Reading an Antibody Interface, Swap by Swap

The target is a DUF6877 domain-containing protein from Bacillales.

Target sequence: MTKQQVDQAISELISEYVFPFEALVDVHTRLLGCTGVHYAAQQLRYLQNLVNAGMAKKRGETIES

Starting antibody, heavy chain (HC) then light chain (LC), each numbered sequentially: VH: QVQLVQSGAEVKKPGSSVKVSCKASGGSSDDNIYSWVRQAPGQGLEWMGWIEDAFDTENYAQKFQGRVIITADESSNTAYMELNSLKSEDTAVYYCAKVKFEFTISGPPTLYAVLDIWGQGTMVTVSS VL: DIVLTQTPLSLPVSLGDQASISCRSSQSIRLRSGLNFLHWYLQKPGQSPKLLIYKVSNRASGVPDRFSGSGSGTDFTLKISRVEAEDLGVYFCSQTSLSLRFTFGAGTKLELK

Co-folded model of the target and the binder:
Amino acid sequence: MTKQQVDQAISELISEYVFPFEALVDVHTRLLGCTGVHYAAQQLRYLQNLVNAGMAKKRGETIES
Amino acid sequence: QVQLVQSGAEVKKPGSSVKVSCKASGGSSDDNIYSWVRQAPGQGLEWMGWIEDAFDTENYAQKFQGRVIITADESSNTAYMELNSLKSEDTAVYYCAKVKFEFTISGPPTLYAVLDIWGQGTMVTVSS
Amino acid sequence: DIVLTQTPLSLPVSLGDQASISCRSSQSIRLRSGLNFLHWYLQKPGQSPKLLIYKVSNRASGVPDRFSGSGSGTDFTLKISRVEAEDLGVYFCSQTSLSLRFTFGAGTKLELK
């Protein structure tokens, strides 16, 4: 994947799920000084792992009364 | 438009506790972070802490660690701030505010947060 | 620990004057990206604070273009090109850390001469 494709995938994932704020801080901090596509792909994988582990909430989930 | 409505003014004795409520209305949101800020008479703003409603995680300013308890009830869209062992120096207006943050990775990665929407404030007076 | 020092603490003006308020950080808050998480709030008499400027120079919704912000690193400035009566109140600079911790300057009271 290109850097642009990885960045787009990260953006789409964050638009679909609410992540803990600390997770977003971690991703931001890791990306702040890093320009490589490999490192960006690691951040995408990190966020996907949080979703798979049930540590993120899908946006707009239905509320039961 | 989201609005934050706080509980009414309180008069307390030293050594007691106060619990201020902050109810959000006028919209829905998937990610709510409520922050508490106080302002002593004639003085500036002092950040106390925040809570991330969706995950029940909180963060406190070091000055208030051990005395403040910030909680939220997601079902009622209400946040609470409890301050224990009150002293006369705790006399202040207590504000809740909703944090707005934005995270982008386009170009340089950006994560910033501001106190966007503020409640009307709750005066807490601590006197003997 | 970041300390924000505002000057002046009191700024008497006549309506129509240009006003300038300084905020100095005890250490640089510029990130490697060049960004500075420095914001300005206005508290009008009897009201809650309201966001005025975020990220140094971006005006919040509904804020007139007579307000401008500038600066980087340690030195930041808020300018009002032509003061109106609705601009009176206390201006606070604020810094947000990467861990969502907020700090405020002591405030600058903009008041009539």

Every structure and every binding outcome here is computed from models, not measured, so read each one as a prediction.

1. I'd welcome your opinion on whether a double swap, HC phenylalanine 55 to tryptophan with LC leucine 98 to phenylalanine, pushes the predicted affinity up or down. HC Phe55, in CDR-H2, rests against target Val18, Phe19, Pro20 and Lys57; LC Leu98, in CDR-L3, only grazes Phe21, Val25 and His28. Neither direction, it seems, so the starting design remains the current lead. In the model, Trp55 trades Val18 and Phe19 for Met55 and Ala56, while LC Phe98 sits more firmly on Val25 and His28. HC Glu74 loses its salt bridge with target Lys57. Gains and losses may simply offset each other.

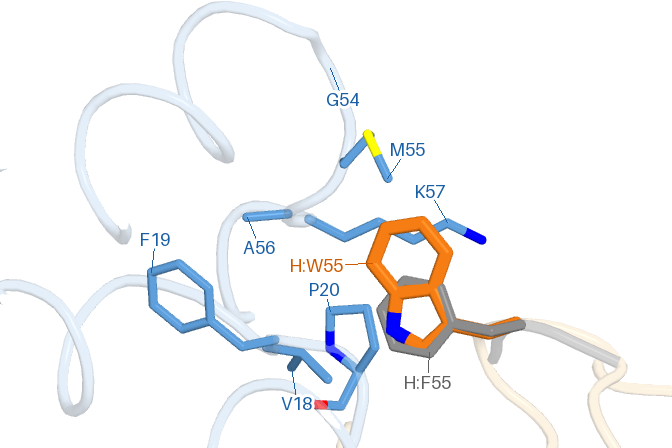
HC phenylalanine 55 to tryptophan, old side chain gray and new one orange, with target residues including Pro20, Met55, Ala56 and Lys57 in blue. The close-ups each come from a single predicted structure, whose polar contacts are dashed; a bond that most other predictions lack is treated as absent in the text.

2. How would you describe the expected impact on binding of HC phenylalanine 55 to proline together with HC phenylalanine 103 to tryptophan? Phe55 has the contacts just described. Phe103, in CDR-H3, nestles among target Ile14, Leu24, Val27 and His28. Negative, most likely, and by a large margin; the lead stands. The model cannot place either new side chain reliably, so there are no new contacts to read. Proline offers far less surface than phenylalanine and tryptophan is bulkier, so either swap could be at fault.

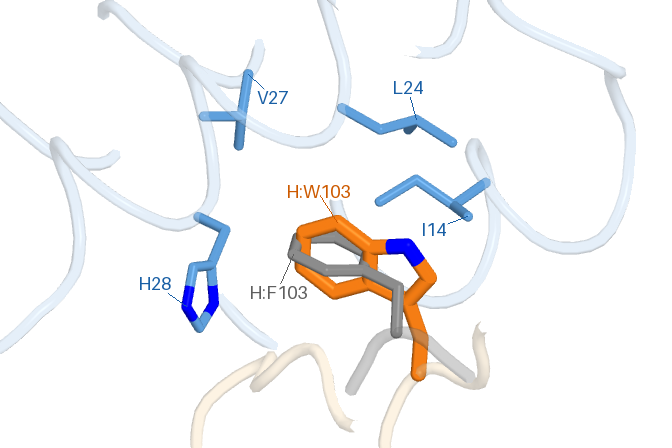
HC phenylalanine 103 to tryptophan, with target Ile14, Leu24, Val27 and His28.

3. True or false: relative to the current lead, HC aspartate 30 to glutamine plus LC leucine 100 to lysine would favor predicted binding. In CDR-H1, Asp30 lies against target Arg59 and its side chain hydrogen-bonds to the backbone of Gly60. LC Leu100, in CDR-L3, covers target Phe21. False; binding is predicted to be unaffected, and the lead is unchanged. Gln30 keeps both of the aspartate's contacts, as a polar side chain of similar character plausibly can. LC Lys100 leaves Phe21 for a faint touch on target Glu22, while HC Trp50 now meets Phe21 and HC Pro109 lets go of Leu32.

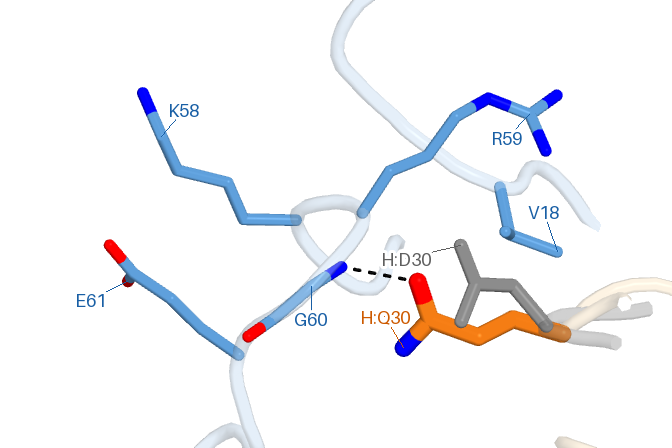
HC aspartate 30 to glutamine, with target residues including Arg59 and Gly60.

4. Statement: HC methionine in place of phenylalanine 55, with LC threonine in place of leucine 100, would impair predicted recognition of the target. True? Phe55 still spans Val18, Phe19, Pro20 and Lys57, and LC Leu100 still covers Phe21. Not true; recognition is expected to hold steady, and the lead does not change. Met55 keeps Val18, Phe19 and Pro20 but gives up Lys57. LC Thr100 stays on Phe21, where HC Trp50 joins it. Methionine is also sizeable and greasy, which may be why it substitutes acceptably.

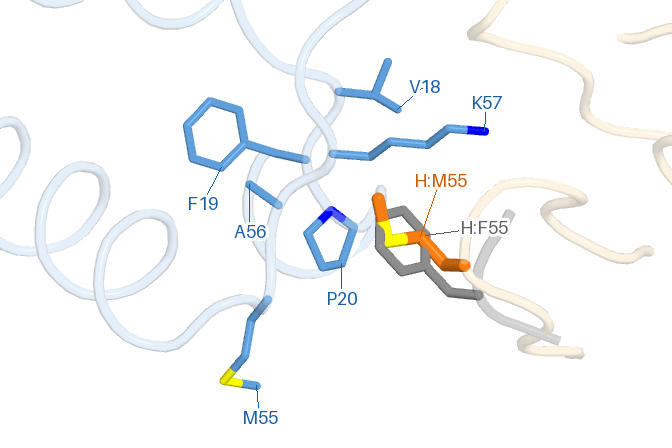
HC phenylalanine 55 to methionine, with target residues including Val18, Phe19, Pro20 and Lys57.

5. Which better describes the candidate with HC phenylalanine 103 to isoleucine and HC isoleucine 105 to arginine: a stronger predicted binder than the current lead, or a weaker one? Phe103 sits among target Ile14, Leu24, Val27 and His28; Ile105, also in CDR-H3, touches Asp7, Ile10 and Leu31. A weaker one, by prediction, and the lead is kept. Neither new side chain has a trustworthy position in the model. One inference is that isoleucine lacks the aromatic breadth of phenylalanine, while a charged arginine suits greasy Ile10 and Leu31 poorly. The pair cannot be separated.

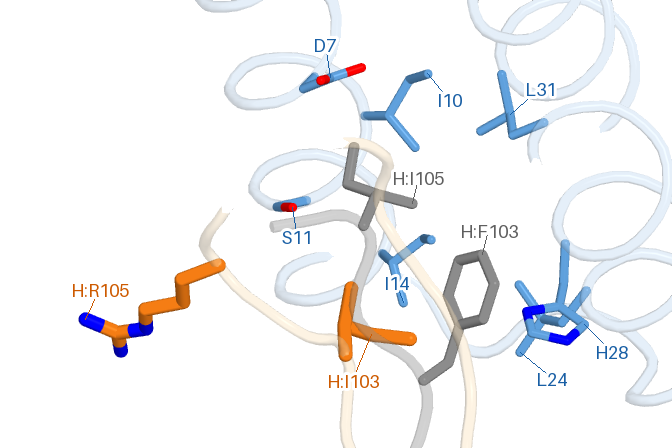
HC phenylalanine 103 to isoleucine and isoleucine 105 to arginine, with target residues including Asp7, Ile10, Ile14, Leu24 and Leu31.

6. I'd welcome your opinion on HC phenylalanine 103 to asparagine with HC leucine 111 to aspartate: does the pair push predicted affinity up or down? Phe103 has the same four neighbors as before, and Leu111, further along CDR-H3, contacts target Phe21, Val25 and His28. Down, and far down, in the modelled ranking; the lead survives. The new contacts cannot be read with confidence. Still, both swaps put polar or charged groups where the target is mostly hydrophobic, a likely reason for the drop, though the blame cannot be divided.

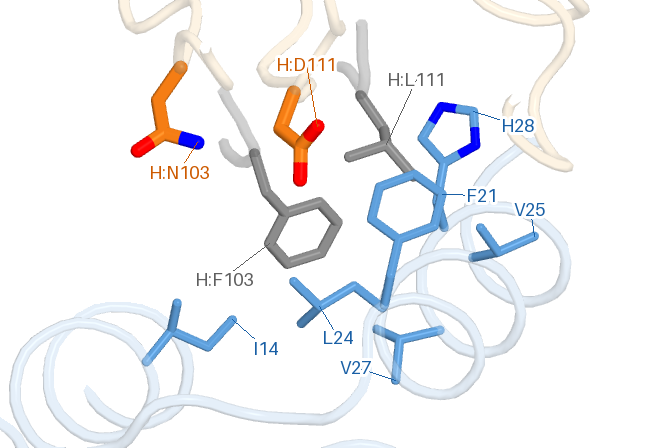
HC phenylalanine 103 to asparagine and leucine 111 to aspartate, laid onto the earlier design's pose, with target residues including Ile14, Phe21, Leu24, Val25 and His28.

7. How would you describe the predicted impact on binding of HC glutamate 52 to methionine together with HC isoleucine 105 to asparagine? Glu52, in CDR-H2, rests on target Pro20 and Phe21, and its side chain hydrogen-bonds to the backbone of Phe21. Ile105 touches Asp7, Ile10 and Leu31. Negative, most likely, and strongly so; the lead stays put. The modelled pose is too uncertain to show what replaces those contacts. Methionine cannot offer the carboxylate's hydrogen bond, and asparagine is polar beside Ile10 and Leu31, so either loss may contribute.

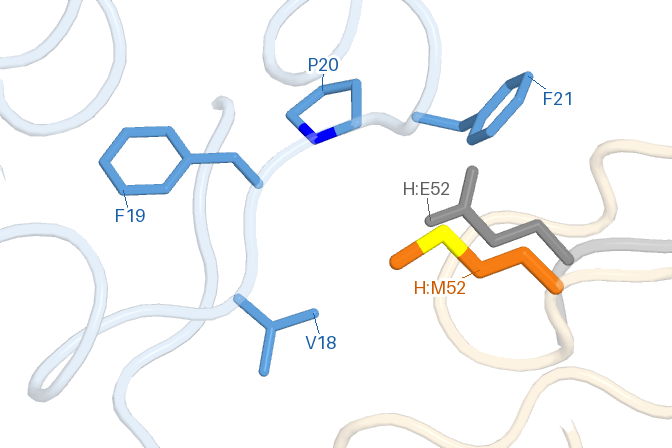
HC glutamate 52 to methionine, with target Val18, Phe19, Pro20 and Phe21.

8. True or false: relative to the current lead, HC serine 28 to threonine plus HC phenylalanine 101 to tyrosine would favor predicted binding. Ser28, in CDR-H1, has no lasting contact with the target; Phe101, in CDR-H3, lies on target Phe21 and Leu24. True, by prediction, and this candidate becomes the current lead. Thr28 now lightly brushes target Glu61, Thr62 and Ile63, while Tyr101 holds the same two residues as before. Tyrosine keeps the aromatic ring, which fits its retained contacts, but the contacts do not show which swap brings the gain.

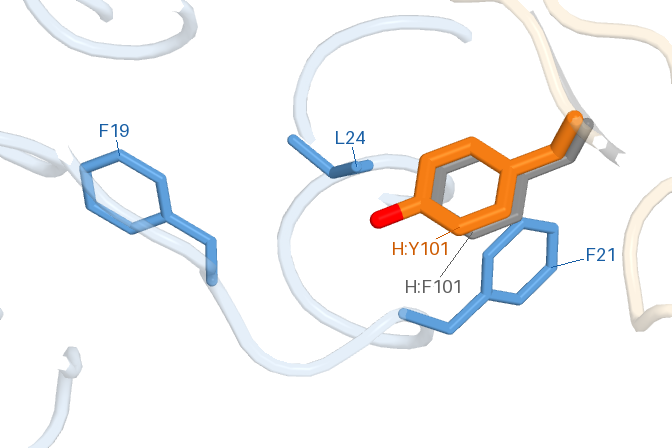
HC phenylalanine 101 to tyrosine, with target Phe19, Phe21 and Leu24.

9. Statement: HC tyrosine 101 to glutamine, with HC threonine 110 to arginine, would impair predicted recognition of the target. True? Tyr101 covers target Phe21 and Leu24; Thr110, in CDR-H3, just reaches His28. True, recognition is expected to be impaired, and the lead is retained. Gln101 keeps Phe21 but loses Leu24, and Arg110 still makes only slight contact with His28. Elsewhere, HC Asp31 parts from target Val18 and HC Ile33 from Phe21, while HC Ser25, Gly27 and Ser29 pick up contacts near the target's C-terminal end. Losing an aromatic ring from a greasy patch is a plausible cause.

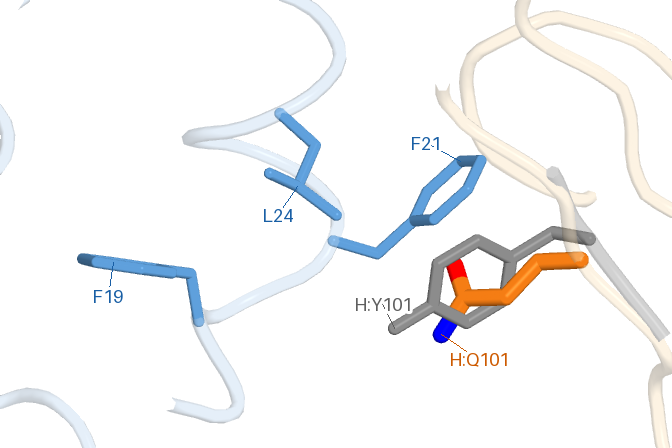
HC tyrosine 101 to glutamine, with target Phe19, Phe21 and Leu24.

10. Which better describes the candidate with HC isoleucine 105 to valine and HC proline 109 to valine: a stronger predicted binder than the current lead, or a weaker one? In the lead's present pose, Ile105 touches only target Asp7. Pro109, also in CDR-H3, meets Leu31 and Leu32 and hydrogen-bonds through its backbone to His28. A stronger one, by prediction, and it takes over as the lead. Val105 reaches Ile10 as well as Asp7; Val109 gives up the hydrogen bond but lies against His28, Leu31 and Leu32. Both valines keep the surface hydrophobic, which may help, though their shares are unknown.

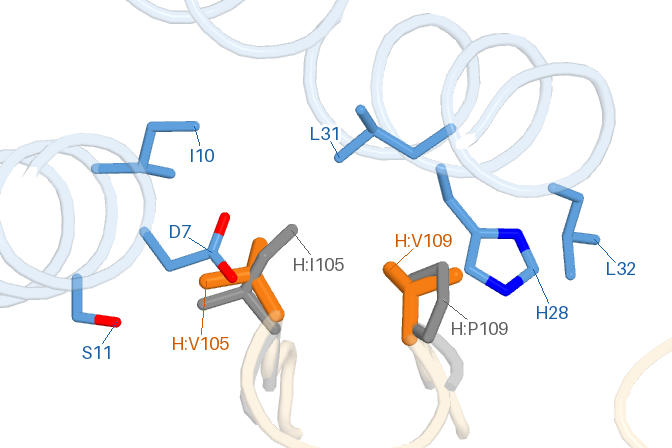
HC isoleucine 105 to valine and proline 109 to valine, with target residues including Asp7, Ile10, His28, Leu31 and Leu32.

11. I'd welcome your opinion on whether HC valine 105 to phenylalanine, joined by LC leucine 100 to glycine, pushes predicted affinity up or down. Val105 touches target Asp7 and Ile10, and LC Leu100 covers Phe21. Up, the model suggests, and the lead passes to this candidate. Phe105 adds Leu31 to its contacts, as a larger hydrophobic side chain reasonably might. LC Gly100 retains only a trace of contact with Phe21, but HC Trp50 now covers that residue. HC Phe103 gains Leu24, and HC Val109 gains a backbone hydrogen bond to His28. The two swaps remain untested apart.

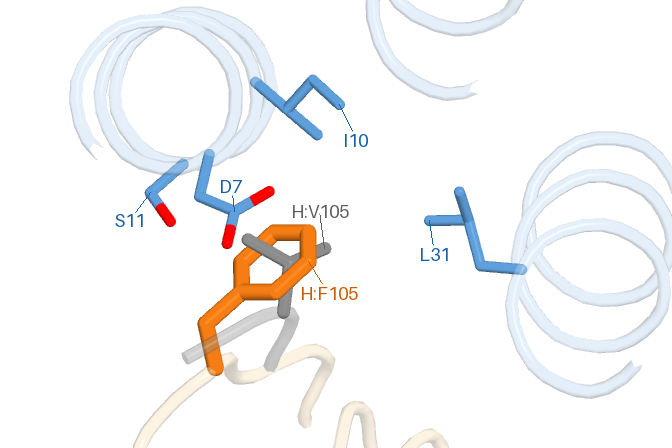
HC valine 105 to phenylalanine, with target Asp7, Ile10, Ser11 and Leu31.

12. How would you describe the expected impact on binding of HC serine 106 to glycine with LC serine 33 to asparagine? HC Ser106, in CDR-H3, makes no lasting target contact; LC Ser33, in CDR-L1, skims target Leu32. Negative, most likely, and the lead is unmoved. Gly106 still touches nothing, and LC Asn33 actually settles more firmly on Leu32. The visible cost is at HC Val109, which loses both its packing and its backbone hydrogen bond at His28. Glycine may loosen the loop that holds Val109, but that is only an inference.

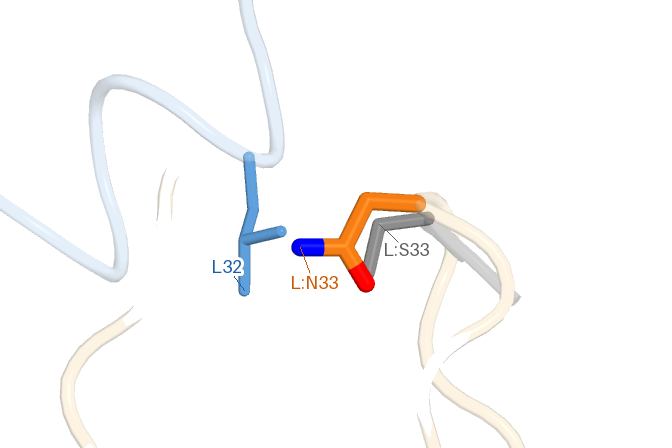
LC serine 33 to asparagine, with target Leu32.

13. True or false: relative to the current lead, HC serine 106 to glycine plus LC glycine 100 to leucine would favor predicted binding. Ser106 has no lasting target contact, and LC Gly100 scarcely meets Phe21. False; the pair is predicted to disfavor binding, and the lead holds. LC Leu100 does cover Phe21 again, and LC Leu98 regains His28. In exchange, HC Trp50 leaves Phe21, while HC Leu111 loses its backbone hydrogen bond to His28 and LC Phe37 its contact there. The larger leucine may displace better-placed neighbors, though Gly106 could matter too.

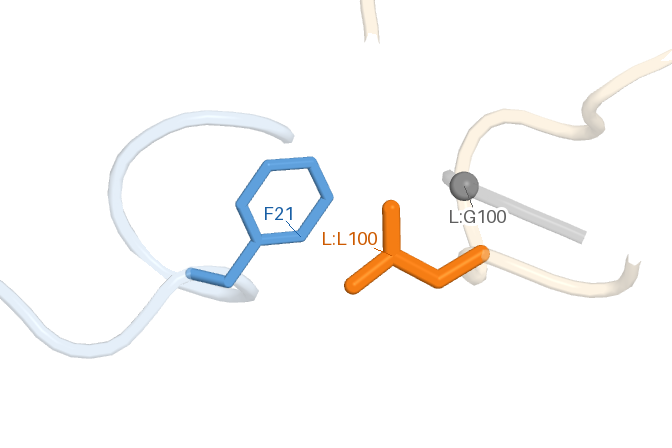
LC glycine 100 to leucine, with target Phe21.

14. Statement: HC aspartate 30 to tyrosine, with HC alanine 113 to lysine, would impair predicted recognition of the target. True? Asp30 pairs its contact on target Arg59 with a side-chain hydrogen bond to the Gly60 backbone; Ala113, in CDR-H3, lightly touches Phe21. True, recognition is expected to be badly impaired, and the lead remains. Tyr30 abandons Arg59 and Gly60 for Val18 and Lys57, and HC Asp31 loses Val18. Lys113 lies on Phe21, an awkward place for a charge. Glutamine 30 had kept the Arg59 and Gly60 contacts without a predicted loss, so giving them up may matter here.

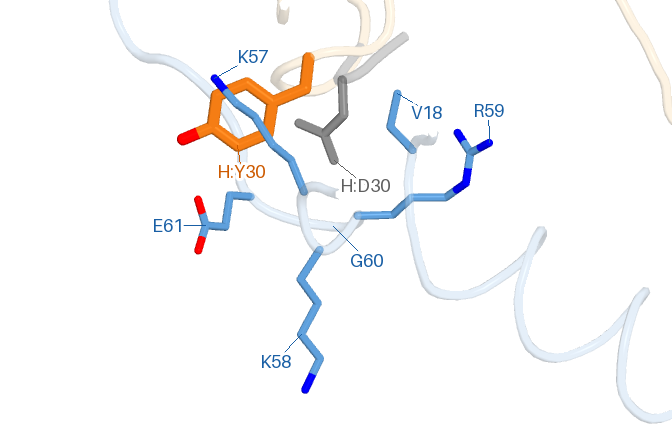
HC aspartate 30 to tyrosine, with target residues including Val18, Lys57, Arg59 and Gly60.

15. Which better describes the candidate with HC phenylalanine 103 to tryptophan and LC leucine 98 to phenylalanine: a stronger predicted binder than the current lead, or a weaker one? Phe103 fits among target Ile14, Leu24, Val27 and His28; LC Leu98 slightly touches Val25, His28 and Leu32. A much weaker one, by prediction, so the lead is unaltered. Yet Trp103 keeps all its old neighbors and adds Ile10 and Leu31, while LC Phe98 retains only a slight touch on Val25. The contacts do not explain so large a drop; crowding by the bulkier ring is one possibility.

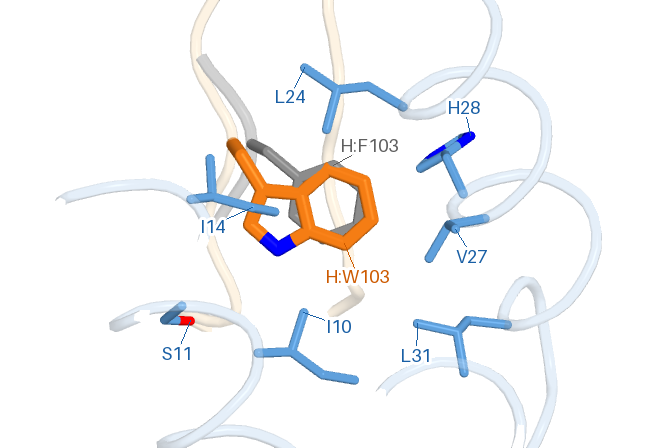
HC phenylalanine 103 to tryptophan, with target residues including Ile10, Ile14, Leu24, Val27, His28 and Leu31.

16. I'd welcome your opinion on HC phenylalanine 103 to tryptophan once more, now with LC glycine 100 to leucine: does predicted affinity go up or down? Phe103 has the same four neighbors, and LC Gly100 barely meets Phe21. Down, by a wide margin in the model, and the lead is kept. Trp103 again spreads to Ile10 and Leu31, and LC Leu100 covers Phe21 while HC Trp50 loses it. More contact again fails to mean better predicted binding, and excess size at 103 remains the plausible suspect.

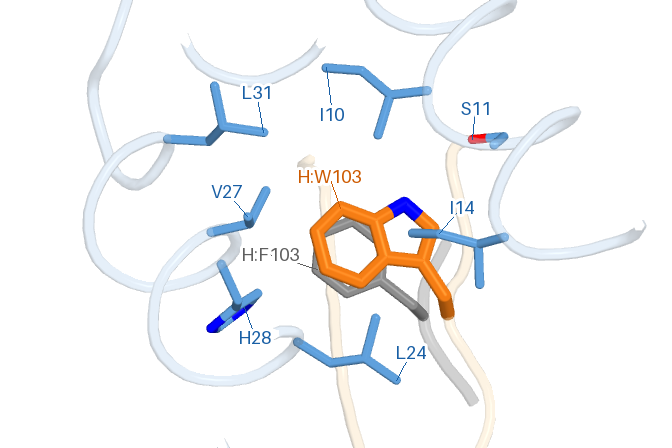
HC phenylalanine 103 to tryptophan, with target residues including Ile10, Ile14, Leu24, Val27, His28 and Leu31.

The best design overall is therefore the candidate from paragraph 11, predicted to bind far better than the start. It carries HC Thr28, Tyr101, Phe105 and Val109, and LC Gly100.

Final design: VH: QVQLVQSGAEVKKPGSSVKVSCKASGGTSDDNIYSWVRQAPGQGLEWMGWIEDAFDTENYAQKFQGRVIITADESSNTAYMELNSLKSEDTAVYYCAKVKYEFTFSGPVTLYAVLDIWGQGTMVTVSS VL: DIVLTQTPLSLPVSLGDQASISCRSSQSIRLRSGLNFLHWYLQKPGQSPKLLIYKVSNRASGVPDRFSGSGSGTDFTLKISRVEAEDLGVYFCSQTSLSGRFTFGAGTKLELK

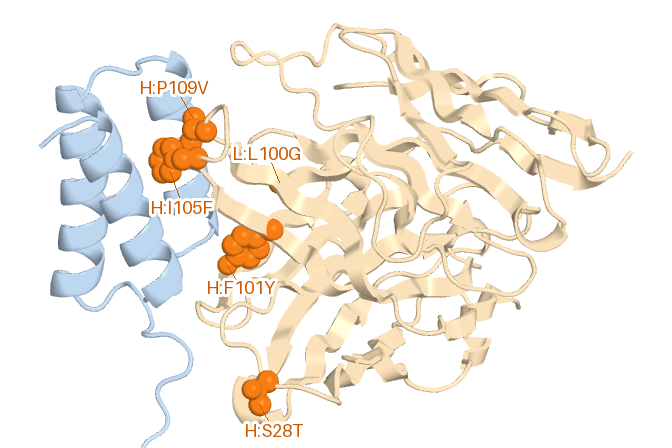
The whole final complex, target pale blue and binder pale orange, with side chains that differ from the start shown as orange spheres.

What does this target want from a binder? The predictions favor a hydrophobic CDR-H3 laid along its helices. HC 103 looks best as phenylalanine: every candidate with tryptophan, isoleucine or asparagine there fell, though always alongside another swap. HC 105 favors a hydrophobic side chain, with phenylalanine in the best design; arginine and asparagine appeared only in losing pairs. An aromatic residue suits HC 101, and valine is well tolerated at 109. Leucine 111 covers Phe21 and His28, and aspartate there came with a large loss.

Around the edge, polarity has its place. HC 30 should keep its contacts with Arg59 and Gly60, which aspartate and glutamine both do. HC Glu52 is worth keeping for its hydrogen bond to Phe21's backbone, though its one replacement was tested in a pair. HC Asp31, never varied, forms a salt bridge with Arg59 in the model. HC 55 accepts phenylalanine, tryptophan or methionine, while proline is a risk. At LC 100, small glycine accompanies the best result, leaving Phe21 to HC Trp50.

Avoid polar or charged groups against the Ile10, Leu24 and Leu31 surface, extra bulk at HC 103, and glycine at HC 106, which appeared only in losing pairs. Above all, don't equate more contacts with stronger predicted binding.